Target, stringent starvation protein B from Alphaproteobacteria: MNKETKFLDYNILIRENLLNVVKQALNKASDYGLSDGHHFYITFLTKFKGNNLPVYLNKEYPDNMMIVIENEYWNLKVLENHFLVDLKFKGKIETLKIMFNSLLSFVDPSVSFNLNLDVIGQEKSKINKTKKIQQNQKAKLENKSNIIYFKPNKD

Starting design, a minibinder of 78 residues: MRDFPFYNALDDDGKRGFRALVREFVQAKREGTFSQAEPVNGFLALMQRARPELSLAEIGALAPAFMDDLRRGIRRAQ

The site lay across several strands of the target and their adjoining loops. Helix 3 of the binder rested against target Tyr41, Met66, Val68 and Phe89, and the loop leading into it reached target Glu70, Glu72, Lys88 and Lys90. Helix 4 also touched Tyr41 and extended to target Leu104, Pro109 and Asn116.

All structures and outcomes here were computed, and none was measured. Each step made one change to the reference, the best design up to that point, and was judged against it.

The first step was Leu44Phe, in helix 3 of the binder, where the leucine lay against target Asn64 and Met65. Predicted affinity fell, and leucine stayed. The ring touched target Thr43, Asn64 and Met66, while binder Phe43 lost its own contact with Met66. The larger side chain may have disturbed the packing of its neighbor.

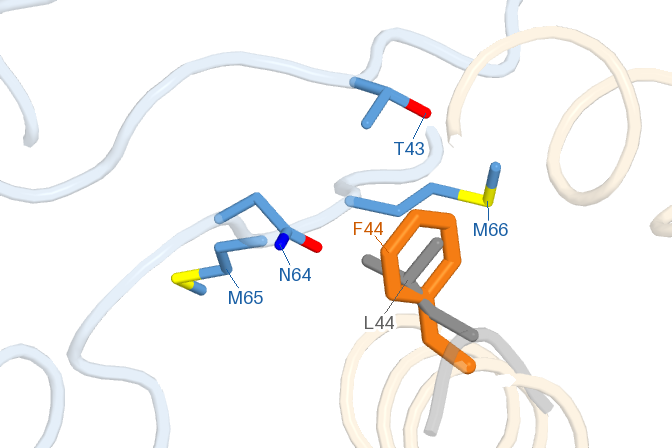
Leu44Phe, with the old side chain in gray, the new one in orange, and target Thr43, Asn64, Met65 and Met66 in blue. Here and below, any dashes link polar atoms that lie close in one sampled model; a bond that most other predictions lack is treated as absent in the text.

Arg71Met replaced a helix 4 arginine that formed a salt bridge with target Glu70. Predicted affinity held about level, so the reference stood. Methionine found no lasting partner on the target, which suggests that the salt bridge had contributed little, as is common for charge pairs exposed to water.

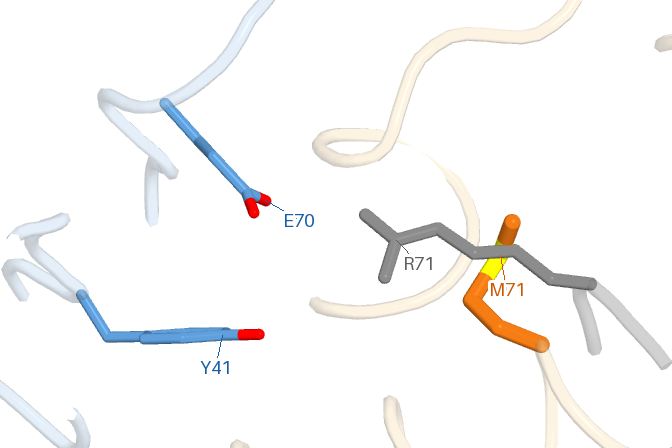
Arg71Met, shown with target Tyr41 and Glu70.

Asn41Gln lengthened a helix 3 side chain that touched target Tyr61 and hydrogen-bonded to the backbone of Met66. There was little difference in predicted affinity, and asparagine remained. Glutamine made the same contacts, so the site apparently had room for the longer amide but gained nothing from it.

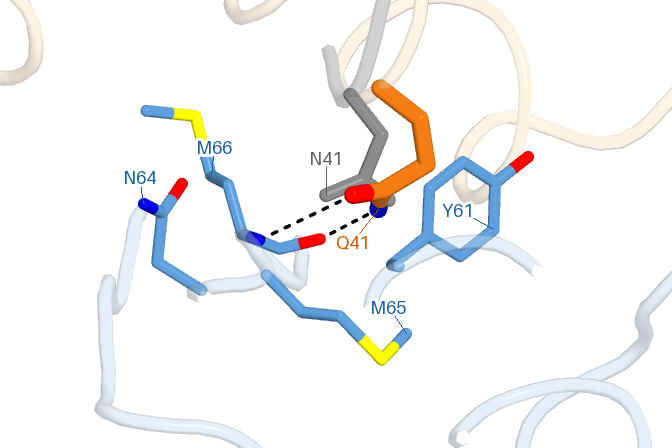
Asn41Gln beside target Tyr61, Asn64, Met65 and Met66.

Glu38Asp shortened an acidic side chain in helix 3 that rested on target Lys90 and hydrogen-bonded to its backbone. Predicted affinity rose sharply, and this design became the reference. Aspartate kept both interactions and also touched target Phe89. Nearby, binder Thr33 gained a backbone-to-backbone hydrogen bond with target Gly91, and binder Gln36 bonded to the backbone of target Asn71. The shorter side chain probably let this part of the binder settle closer, with less flexibility to lose on binding.

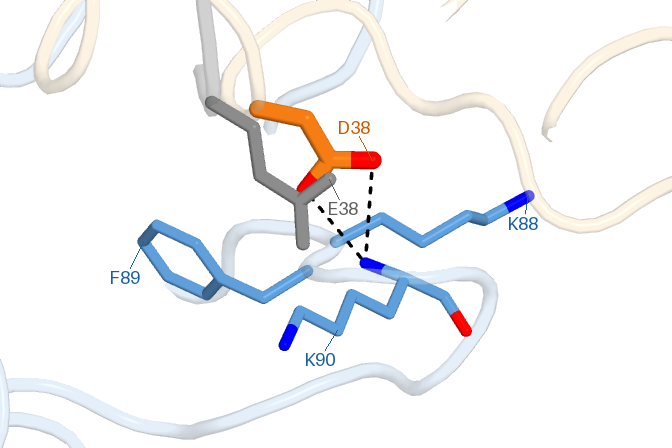
Glu38Asp beside target Lys88, Phe89 and Lys90.

With Asp38 in place, Ala37Asn changed the adjacent helix 3 residue, whose methyl group touched target Phe89. A rise in predicted affinity followed, and the change was carried forward. Asparagine still met Phe89 and added a hydrogen bond to the backbone of target Val68. The gain plausibly came from giving a polar group on that strand a well-placed partner.

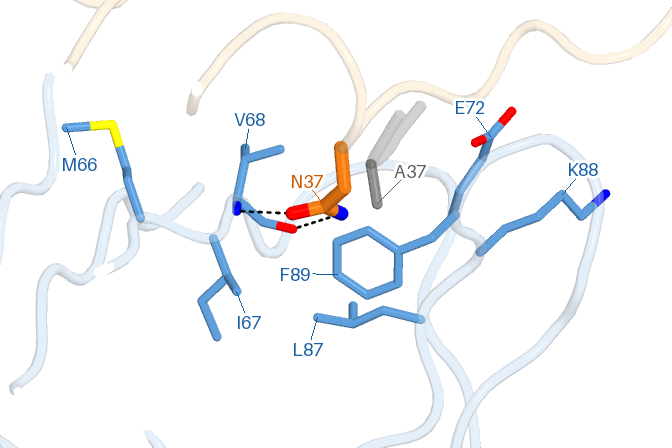
Ala37Asn among target residues including Met66, Val68, Lys88 and Phe89.

Gly60Arg put a long, charged side chain in helix 4, where glycine had only grazed target Met66 and Val107. Predicted affinity fell steeply, and glycine was retained. Arginine reached target Thr43, Met66 and Leu104 and formed a salt bridge with Asp118, but the binder shifted on the target, and its Gln36, Phe43 and Leu44 lost contacts. The helix probably lay too close to the target here to admit arginine without disrupting the wider fit.

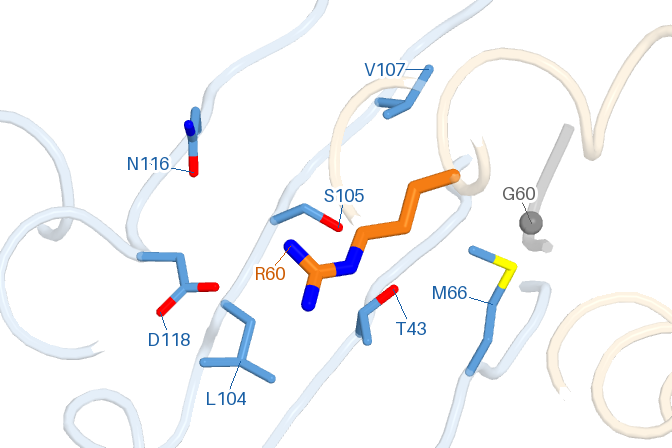
Gly60Arg with target residues including Thr43, Met66, Leu104, Val107 and Asp118.

Asn37Ser tried a smaller polar residue where the binder's asparagine bonded to the backbone of target Val68 and touched Phe89. This lowered predicted affinity, so Asn37 stayed. Serine made both of the same interactions, and the contacts alone did not explain the loss.

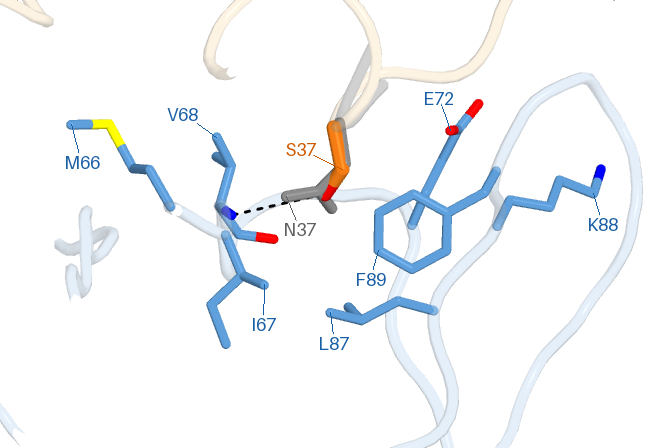
Asn37Ser near target residues including Ile67, Val68 and Phe89.

Asn41Leu removed the binder amide that bonded to the backbone of target Met66 and lay against Tyr61 and Met66. Predicted affinity was essentially unchanged, as was the reference. Leucine gave up the hydrogen bond and nestled against target Tyr61, Met65 and Phe89. Hydrophobic packing from a side chain of similar size may have made up for the missing bond.

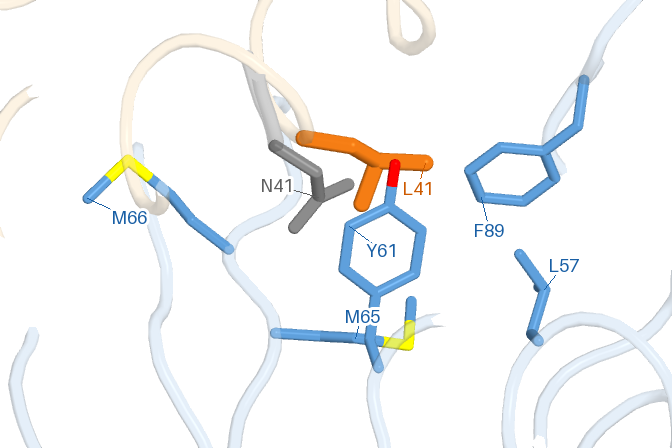
Asn41Leu, with the old binder laid onto the new pose, beside target Leu57, Tyr61, Met65, Met66 and Phe89.

Leu44Phe was then applied to the reference carrying Asn37 and Asp38, in which the leucine touched target Asn64, Met65 and Met66. The fall in predicted affinity was large, and the change was dropped. As before, the ring met target Thr43 and gave up Met65. A loss in both backgrounds suggests that this surface suited the branched shape of leucine better than a broad, flat ring.

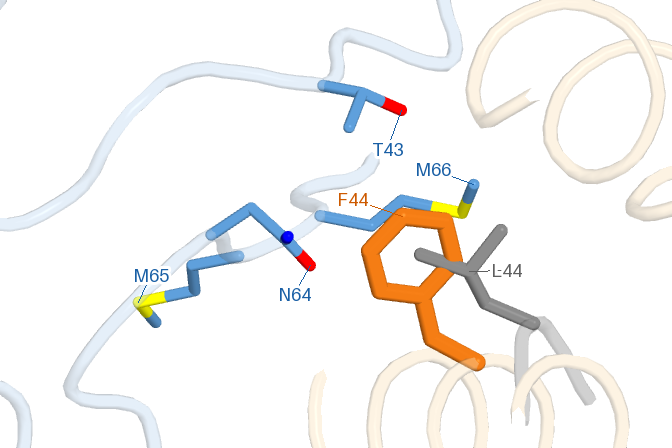
Leu44Phe against target Thr43, Asn64, Met65 and Met66.

Arg71Pro changed the helix 4 arginine that paired with target Glu70. Predicted affinity went down, and arginine was kept. Proline had no lasting contact with the target, but neither had methionine, which was tolerated in the starting design. The likelier cause was therefore proline itself, which lacks a backbone amide hydrogen and tends to distort helices.

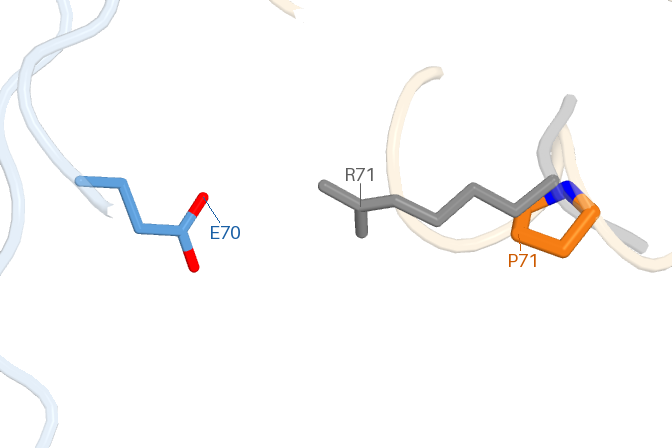
Arg71Pro, shown with target Glu70.

Asp38Glu restored the binder's original glutamate, now next to Asn37, where aspartate touched target Phe89 and Lys90 and bonded to the Lys90 backbone. Predicted affinity fell, leaving Asp38 in the reference. Glutamate kept those contacts, but binder Ser35 and Gln36 lost hydrogen bonds to the backbones of target Gly91 and Asn71, respectively, and new bonds formed to Lys88. Side-chain length again seemed to act through the arrangement of the neighboring loop.

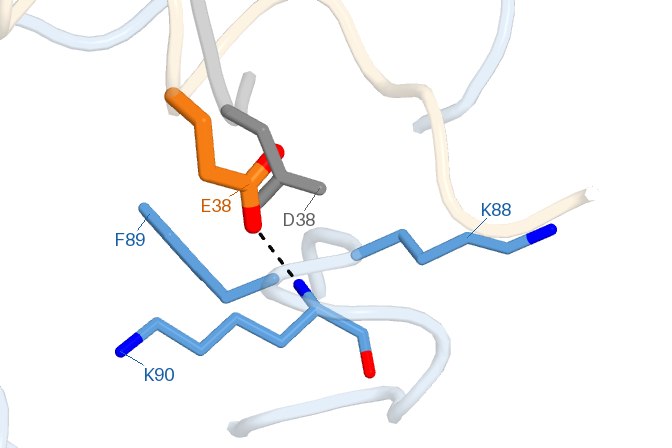
Asp38Glu beside target Lys88, Phe89 and Lys90.

Ser35Thr added a methyl group in that binder loop, where serine touched target Lys88 and Phe89 and bonded to the backbone of Gly91. The result was a fall in predicted affinity, and serine remained. Threonine bonded to the Lys88 backbone instead, while binder Gln36 lost contacts with target Glu72 and binder Asp38 came away from target Phe89. The branched side chain may have pushed a closely fitted loop out of position.

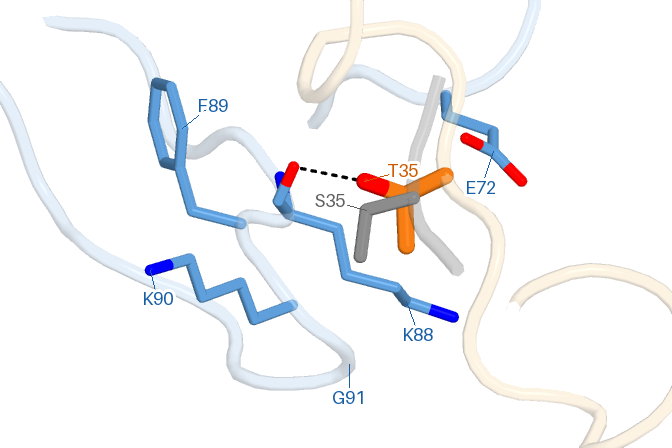
Ser35Thr with target Glu72, Lys88, Phe89, Lys90 and Gly91.

Leu56Phe enlarged a helix 4 residue that lay against target Thr43 and Leu104. Predicted affinity rose, and Phe56 joined Asn37 and Asp38 in the reference. The ring kept both contacts and extended to target Asn64 and Asp118, while the residue's backbone hydrogen-bonded to Ser105. Binder Leu44 also gained contact with target Thr43, although the Arg71 salt bridge disappeared. The ring likely covered a surface that leucine had only partly filled.

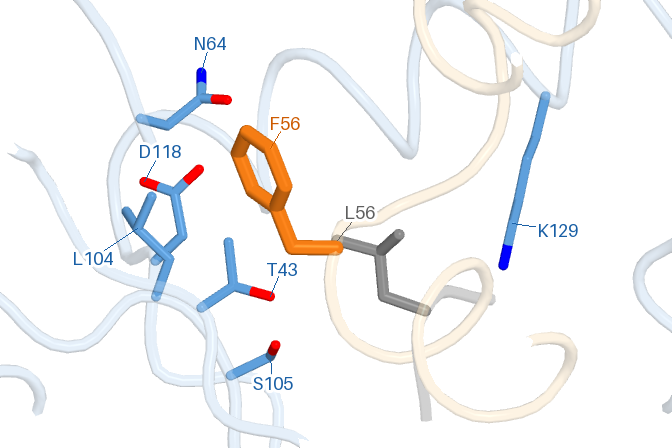
Leu56Phe among target Thr43, Asn64, Leu104, Ser105, Asp118 and Lys129.

Asn37Phe placed an aromatic ring where the binder's asparagine touched target Phe89 and bonded to the Val68 backbone. Predicted affinity fell a long way, and the reference was unaltered. Phenylalanine made no persistent contact, and binder Thr33 and Ser35 both lost their hydrogen bonds to target Gly91. The ring could not replace the amide's bond and was probably too large for the space.

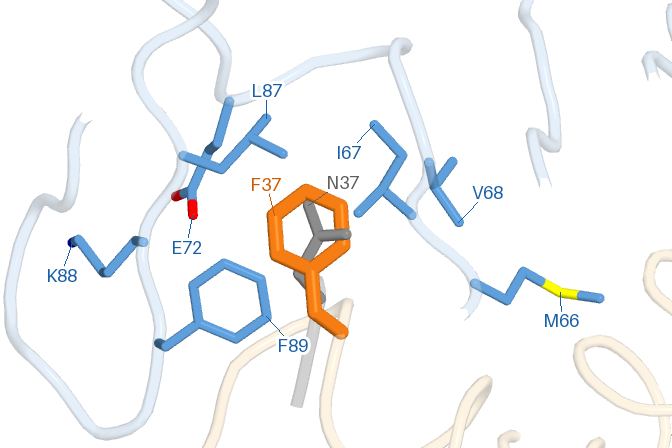
Asn37Phe with target residues including Val68, Glu72, Lys88 and Phe89.

Pro5Ala changed a residue in binder helix 1 that had no regular contact with the target. Predicted affinity scarcely moved, and proline stayed. Alanine was likewise out of contact, consistent with a position outside the interface. Elsewhere, binder Glu53 stopped touching target Asn128 and Lys132, at no evident cost.

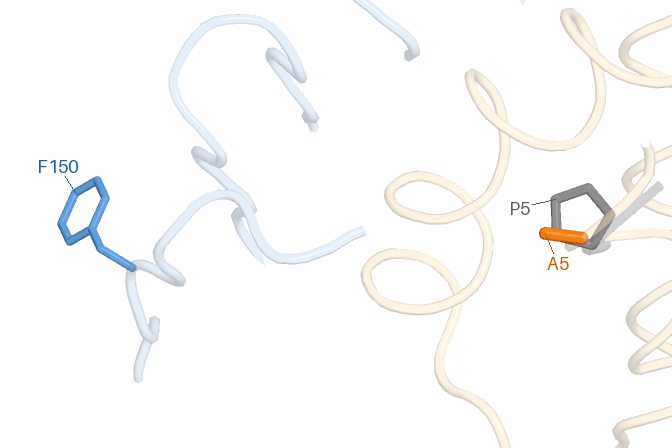
Pro5Ala, shown with target Phe150.

Asn41Phe replaced the helix 3 asparagine, which now touched target Tyr61, Met65 and Met66 and still bonded to the Met66 backbone. Predicted affinity declined, so the change was set aside. The ring reached target Leu57, Tyr61, Met65 and Phe89, but binder Val40 lost target Tyr41 and binder Leu44 lost target Thr43. Since leucine had given up the same hydrogen bond without penalty, bulk was the more probable cause.

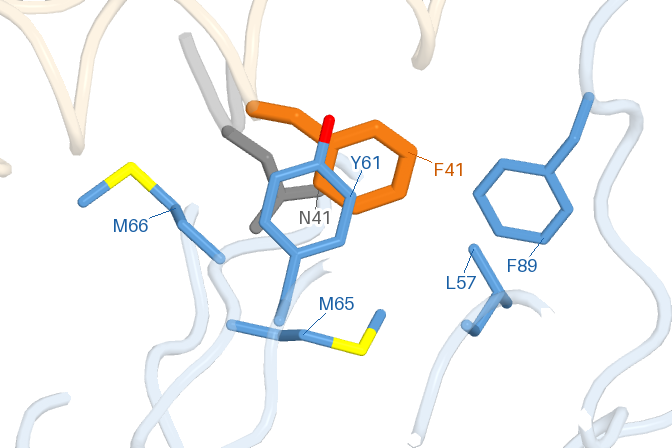
Asn41Phe among target Leu57, Tyr61, Met65, Met66 and Phe89.

Phe56Arg exchanged the binder ring lying on target Thr43, Asn64, Leu104 and Asp118 for a charged chain. Predicted affinity fell, and Phe56 was retained. Arginine formed salt bridges with target Asp63 and Asp118 and still touched Leu104, but lost Thr43, Asn64 and the backbone bond to Ser105. The charge pairs apparently did not repay the lost packing and the cost of stripping water from charged groups.

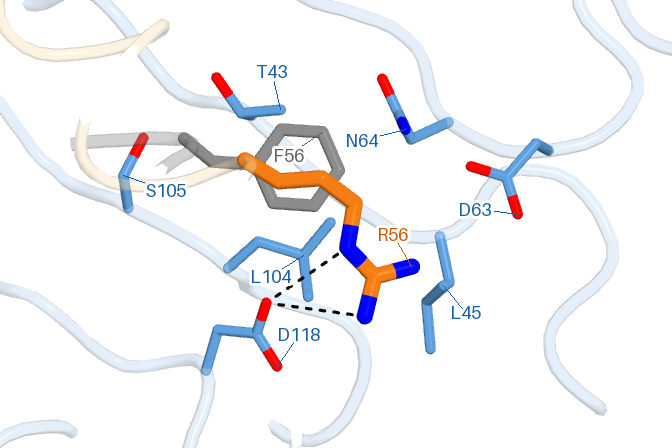
Phe56Arg with target residues including Thr43, Asp63, Leu104 and Asp118.

Glu53Ser shortened a binder loop residue that touched target Asn128 and Lys132 and bonded through its backbone to Ser125. Predicted affinity stayed about the same, and the reference stood. Serine had no sustained contact, and the salt bridge between binder Glu58 and target Lys129 was also lost. These interactions with the target's helix thus seemed to add little.

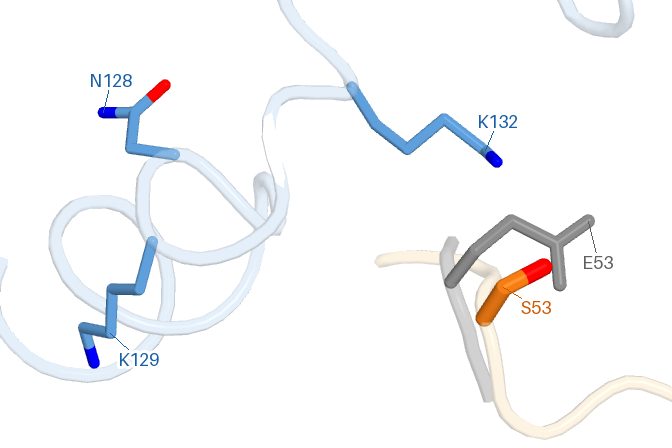
Glu53Ser beside target Asn128, Lys129 and Lys132.

The best design overall combined Ala37Asn, Glu38Asp and Leu56Phe. Its predicted affinity was far above that of the start, and its interface was modelled with confidence.

Final design: MRDFPFYNALDDDGKRGFRALVREFVQAKREGTFSQNDPVNGFLALMQRARPELSFAEIGALAPAFMDDLRRGIRRAQ

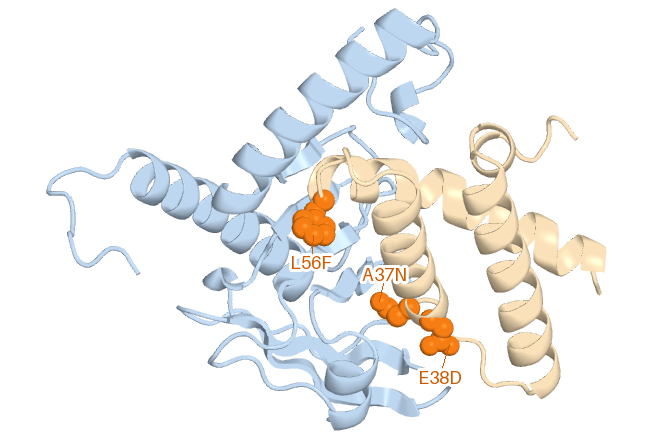
The whole final complex, with the target in pale blue, the binder in pale orange, and the side chains of binder Asn37, Asp38 and Phe56 as orange spheres.

Against this target, the predictions favored compact polar side chains around the start of binder helix 3, each bonding to the target's backbone: Ser35 to Gly91, Asn37 to Val68 and Asp38 to Lys90. Even close substitutes, such as threonine at 35 or glutamate at 38, lowered predicted affinity. Across the target's strands, the preferred design used hydrophobic packing, with binder Leu44 against target Asn64, Met65 and Met66, and an aromatic ring at binder position 56 over target Thr43 and Leu104. Binder Val40, Phe43, Ala63 and Pro64 added packing around target Tyr41 and Met66, but were never varied. Binder position 41 accepted asparagine, glutamine or leucine.

The predictions argued against phenylalanine at binder positions 37, 41 and 44, arginine in place of Gly60 or Phe56, and proline at 71. Salt bridges appeared to count for little, and the favored binder was the one whose side chains were sized to preserve the surrounding packing and the hydrogen bonds to the target's backbone.